A helix-borne tyrosine stands out at this site on a DUF6894 family protein from an unclassified Rhizobium, alongside nonpolar side chains and an acidic stretch of strand and loop. The binder is a nanobody. All structures and binding effects are computed rather than measured, and may be mistaken.

Target: MSFRESHKRLMPFTFHGTADRQPSFRPLMEDKMLFYFNVRSDESFDADDEGIDLPSLEAARREATKSAREMVAELILYDQRIDGMRFEITDEKGNVLSTVPFRDVIKFD

Starting nanobody: QVQLVESGGGSVQPGESLRLSCQASGRISSFFSLAWYRQAPGKQRELVARINRNDNIEYGDSAWGRFTISRDNTRNTVYLQMTSLNVEDTAVYYCNGLEGFSGRSFKLTGYWGRGTQVTVSS

Here is the predicted structure of the unmutated complex.
Amino acid sequence: MSFRESHKRLMPFTFHGTADRQPSFRPLMEDKMLFYFNVRSDESFDADDEGIDLPSLEAARREATKSAREMVAELILYDQRIDGMRFEITDEKGNVLSTVPFRDVIKFD
Amino acid sequence: QVQLVESGGGSVQPGESLRLSCQASGRISSFFSLAWYRQAPGKQRELVARINRNDNIEYGDSAWGRFTISRDNTRNTVYLQMTSLNVEDTAVYYCNGLEGFSGRSFKLTGYWGRGTQVTVSS
């Protein structure tokens, strides 16, 4: 299951009054942020240009961990090195909010 | 889904050269890696050559010094140029690709071609 196909945006619940202000009222908010899932390795960097709306950084880390496990399985099957591969989870400005190293998703003794 | 189709196999004599091609149905610039493997009768499949998206190349022991992997992103094709062929190079040669990272599901997906037979005999 892919990140992008699993995370459909909810229709925005908006206060569509143009110039209308409702400062004293806070309705139920869409609790999603846009996260970018870049992949960095010792020799390369693959940027995510689309991003995915998710409810929290913790949700983003869970999705990155799941994806990393799947990718490591394929790398192992094709006898490829992991060589410092990691997800860098960023905001829209490129600030790294969290890092998920691929080697950390492997369980050893 | 990406399809990989090999061509260029055939029968040759020892010392001759042969160029294999692998045509992808999608853009190969989005592949994490592309590779040639081979399998001779009664043997395990082995890596011949691999090229990743930053053009780093790994050659298997049997290919070093004699074979060259390359790609043409505009034709969505990866090549294996084989020179100085000998009878031990007789095998089915398979194209392999690990796809991911291009706005897709953020997972690596392996694709294999059906293979092309290379036979070296005198």

Numbering is sequential along each chain, not by antibody convention. Initially, the binder's L98 and W112 lie against that tyrosine, Y78, while CDR2 meets target E43 and D46.

The candidate F101Y/S105N/F106L leaves predicted binding about unchanged and is not kept. The added hydroxyl of Y101 accompanies a hydrogen bond to the backbone of target F37, and L106 trades target F3, R4 and D48 for F37 and I52. N105 loses target S2, so gains and losses may cancel.

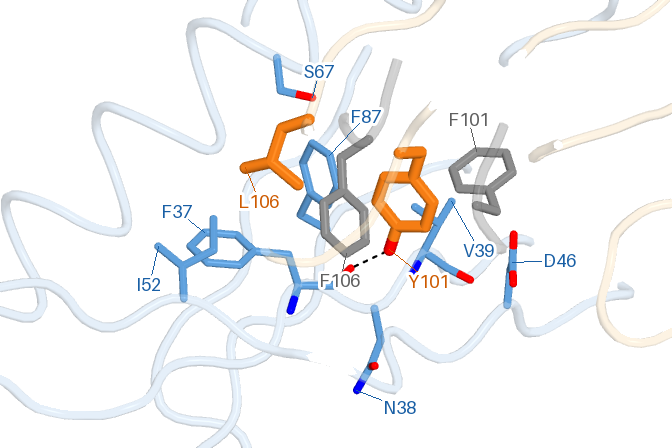
F106L and F101Y (old side chains gray, new orange) beside target F37, V39, I52 and S67 (blue). These views use one predicted model apiece and draw its polar contacts as dashes; the text counts only contacts that most of the models share.

N52H/N96W also comes out level with the starting design. Tryptophan rests on target Y78 as asparagine did, while H52 loses a marginal contact with target E43. The pose shifts and binder W112 stops packing against Y78, suggesting that one ring merely substitutes for another.

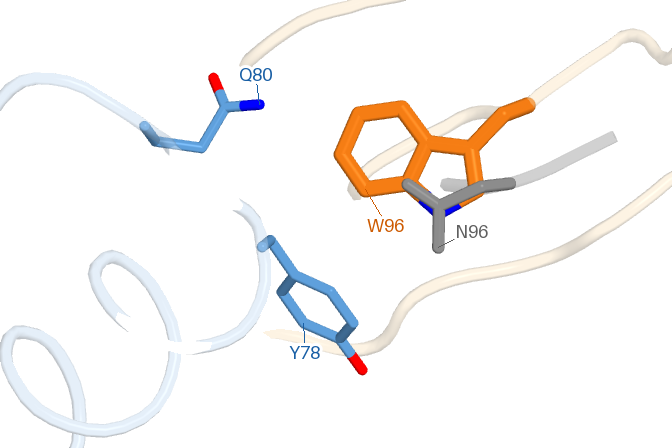
N96W with target Y78 and Q80.

F106W/L108P is predicted to impair binding. No reliable pose emerges, leaving the new contacts unknown. L108 had covered target M71, E74 and L75, and proline may sacrifice that packing or distort CDR3, although the bulkier W106 could also contribute.

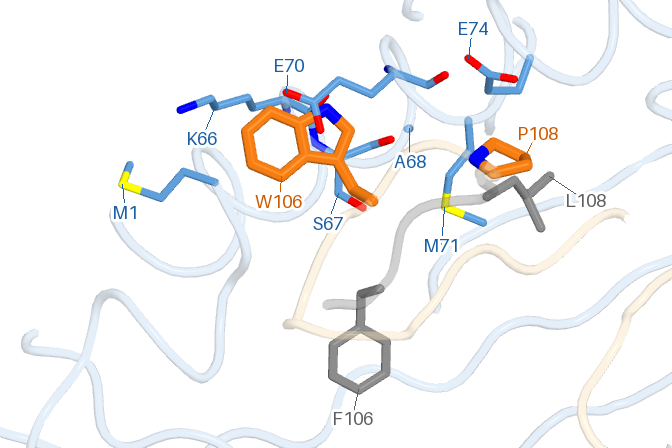
F106W and L108P laid onto the earlier pose, near target S67, M71 and E74.

R104G/G110A makes no appreciable difference in the prediction. Alanine's methyl group gives position 110 firmer contact with target Y78. This is perhaps offset by lost hydrogen bonds, from binder position 104 to target R4 and from binder S33 to target Q80.

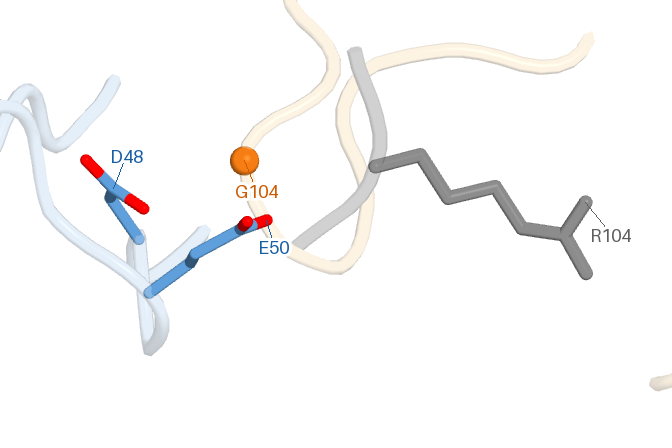
R104G near target D48 and E50, with the old binder laid onto the new pose.

F32S/R104Y comes out behind in the prediction, without a dependable placement. F32 had sat against target L75, Q80 and M85, a largely nonpolar patch that a small, polar serine would probably cover poorly. The effect of Y104 cannot be separated.

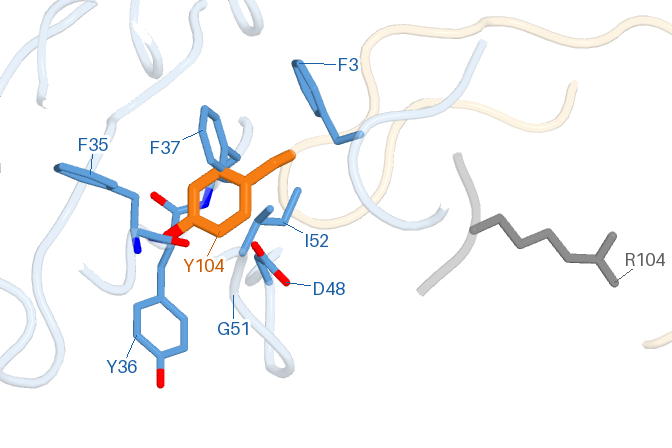
R104Y laid onto the earlier pose, near target F37, D48 and I52.

S33N/G103R is predicted to destabilize the complex. S33 had hydrogen-bonded to target Q80, and G103 had grazed target R4 and E50. Larger side chains might fit neither place, but the modelled arrangement is too uncertain to tell.

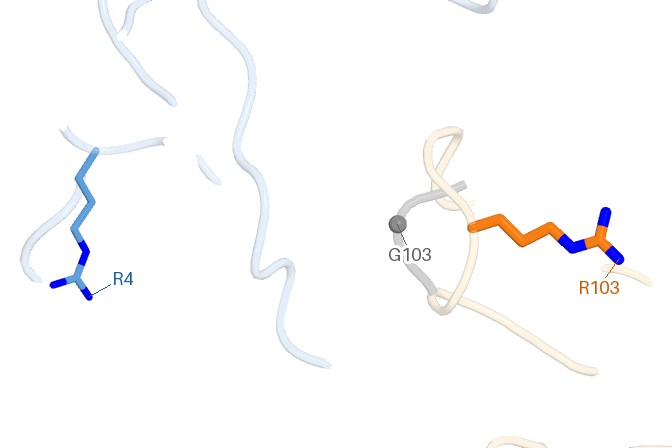
G103R beside target R4.

With L98Y/G110R, predicted binding is impaired. L98 had contacted target Y78 and Q80, with G110 just reaching E74 and Y78. Enlarging both could crowd the target helix, though no trustworthy pose confirms this.

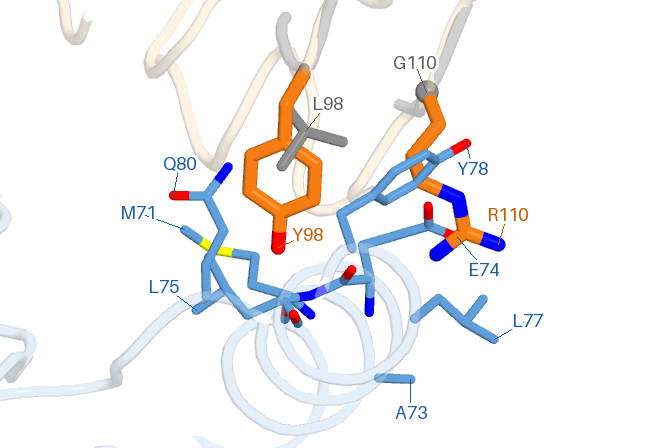
L98Y and G110R laid onto the earlier pose, around target E74, Y78 and Q80.

G100F/F106L is predicted to stabilize the complex greatly and becomes the working design. Where glycine made no lasting contact, F100 lies against target V39, D46 and M71, plausibly burying nonpolar surface between strand and helix. The pose shifts, and L106 settles against target F37, I52 and S67. F106L appeared earlier in a neutral candidate, which points toward F100 or the pairing, but neither mutation is tested alone.

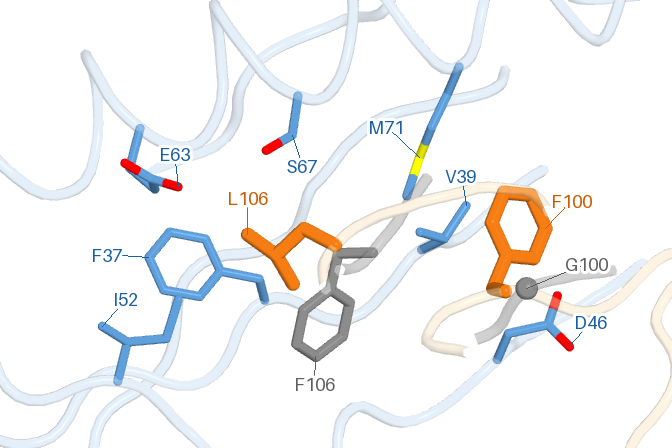
G100F and F106L among target F37, V39, D46, I52, S67 and M71.

F32L/N54S/L98I falls far behind the working design in the prediction and cannot be placed with confidence. F32 had touched target M85, N54 the backbone of target E43, and L98 target Y78 and Q80. The mutations broadly preserve polarity, so side-chain shape or reach may matter at one or more of these positions.

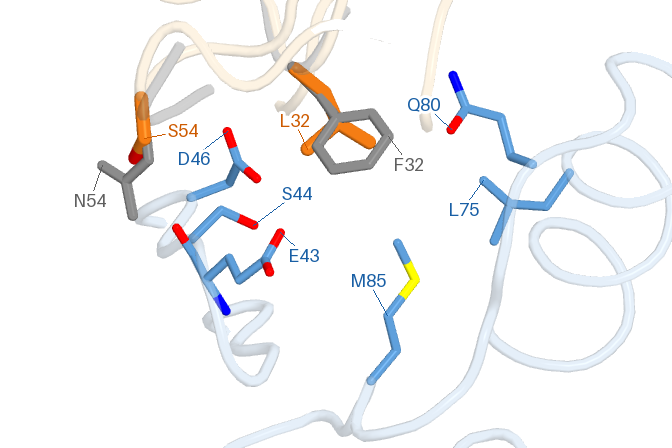
F32L and N54S laid onto the earlier pose, near target E43, Q80 and M85.

R53K/N54K/I57T is predicted to improve binding, and all three mutations are carried forward. K53 preserves the salt bridge to target D46 and adds a hydrogen bond to the F45 backbone. K54 stays against target E43 while its hydrogen bond moves from the backbone of E43 to that of D42. Flexible, positive lysines plausibly suit this acidic stretch, whereas position 57 makes no stable contact before or after. Binder F32 also regains target L75 and Q80.

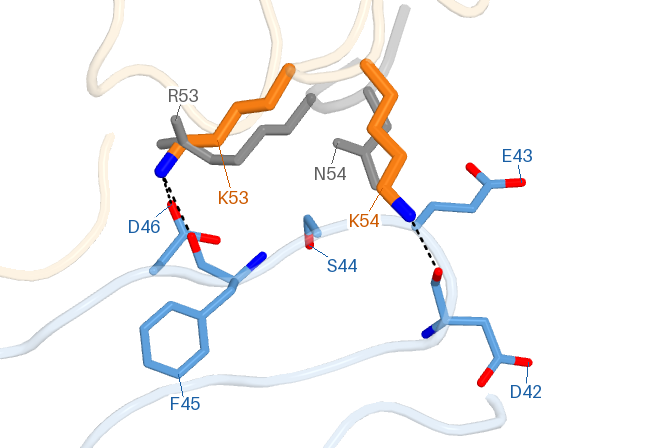
R53K and N54K along target D42, E43, F45 and D46.

For F101Y/R104G/G110A the prediction is essentially unchanged, and the working design stays. Y101 hydrogen-bonds to the backbone of target F37, V39 and D46, and A110 meets target Y78, but G104 gives up a salt bridge to target E50. The new bonds may do little more than replace bonds to water.

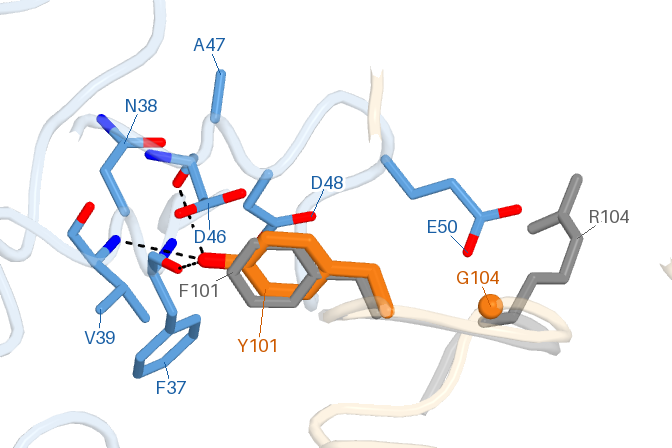
F101Y and R104G with target F37, V39, D46 and E50.

L98A/R104H is predicted to destabilize the complex severely, and no convincing pose is found. Alanine removes most of the side chain that lay against target Y78 and Q80, while a mostly neutral histidine is unlikely to keep the E50 salt bridge. The preceding candidate lost that bridge without net harm, making L98A the likelier cause.

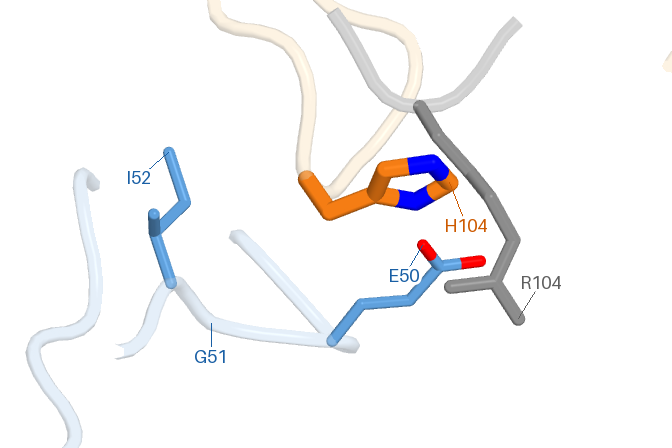
R104H near target E50, G51 and I52.

The prediction puts L98F/L106M behind the working design. M106 keeps leucine's partners and extends to target E63, A64 and F87, while F98 holds target Y78 but exchanges Q80 for E74. Binder W112 and K54 lose their hydrogen bonds to target Y78 and D42, so the added bulk may disturb more than it contributes.

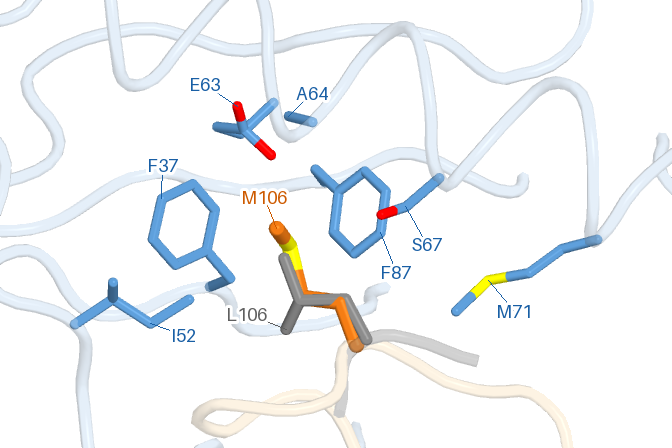
L106M among target F37, I52, E63, A64, S67 and F87.

F32I/N52H sharply impairs predicted binding, leaving the arrangement unresolved. Branched isoleucine may not span target L75, Q80 and M85 as the flat ring did, and histidine may break the hydrogen bond from binder N52 to target E43. An earlier candidate tolerated N52H, but that bond was then absent, so either mutation could be responsible.

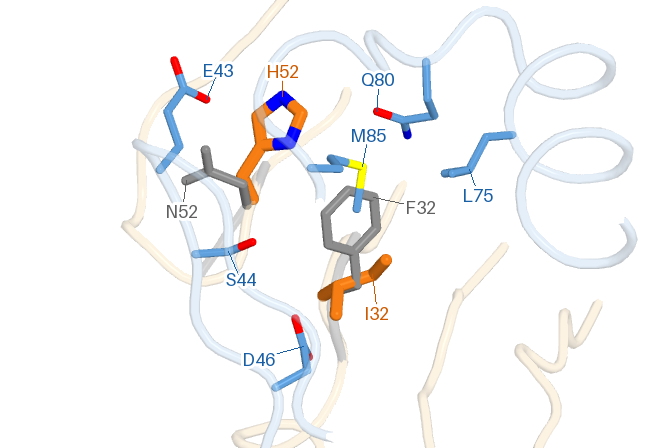
F32I and N52H laid onto the earlier pose, near target E43, L75, Q80 and M85.

S33V/L98I/F100R comes out far behind in the prediction, with no credible pose. Valine lacks the hydroxyl that S33 offered target Q80, isoleucine reshapes the side chain beside target Y78, and arginine brings charge where F100 covered target V39, M71 and M85. Any of these could hurt, despite the acidic D46 nearby on the target.

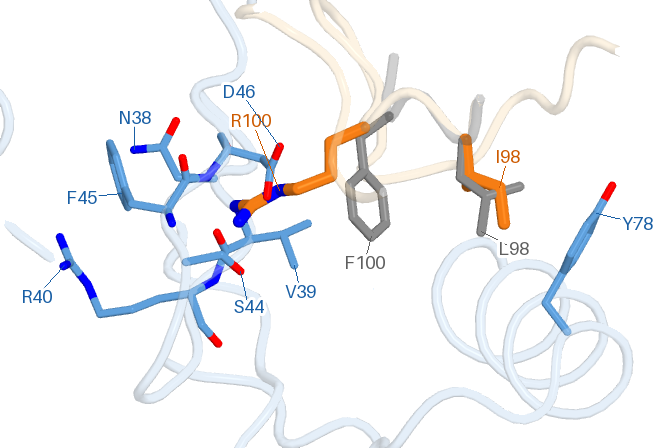
F100R and L98I laid onto the earlier pose, with target V39, D46 and Y78.

R104G/S105A comes out ahead in the prediction and is adopted. G104 only brushes target E50, forfeiting the salt bridge, and position 105 has no persistent partner as either residue. The contacts do not explain the gain. Altered loop flexibility is possible, but R104G brought no net benefit in two other combinations.

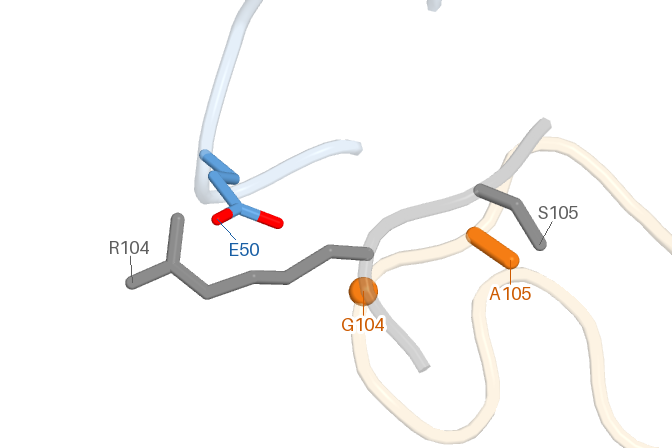
R104G and S105A beside target E50.

The best design overall carries R53K/N54K/I57T/G100F/R104G/S105A/F106L. Its interface is modelled with confidence, and it is predicted to bind far better than the starting nanobody.

Final nanobody: QVQLVESGGGSVQPGESLRLSCQASGRISSFFSLAWYRQAPGKQRELVARINKKDNTEYGDSAWGRFTISRDNTRNTVYLQMTSLNVEDTAVYYCNGLEFFSGGALKLTGYWGRGTQVTVSS

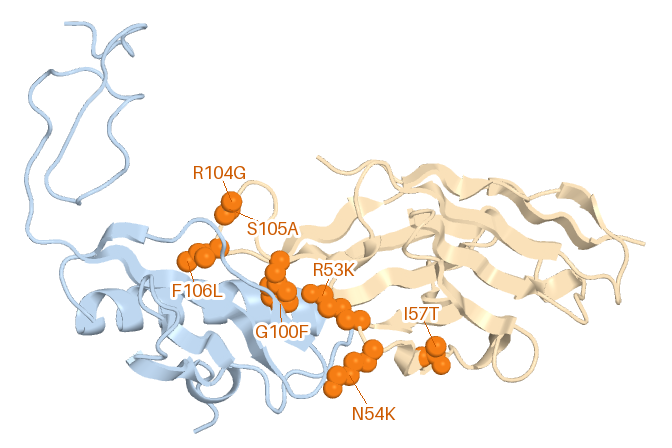
The final complex, with the target pale blue, the binder pale orange and side chains that differ from the start as orange spheres.

Against this target, the predictions favor a hydrophobic CDR3: F100 over target V39, M71 and M85, an aromatic residue at 101, L106 against target F37 and I52, and L108 along the helix. Around target Y78 and Q80, they favor keeping the binder's F32, L98 and W112 for packing and the small S33 for hydrogen bonding. Facing the acidic stretch from target D42 to D46, they favor lysines at binder positions 53 and 54, flanked by the hydrogen-bonding N52 and N56. Small residues suffice at 104 and 105. They disfavor every candidate that replaces binder F32, S33 or L98, even conservatively, as well as those with arginine at 100 or proline at 108, although each of these mutations is tested only alongside others.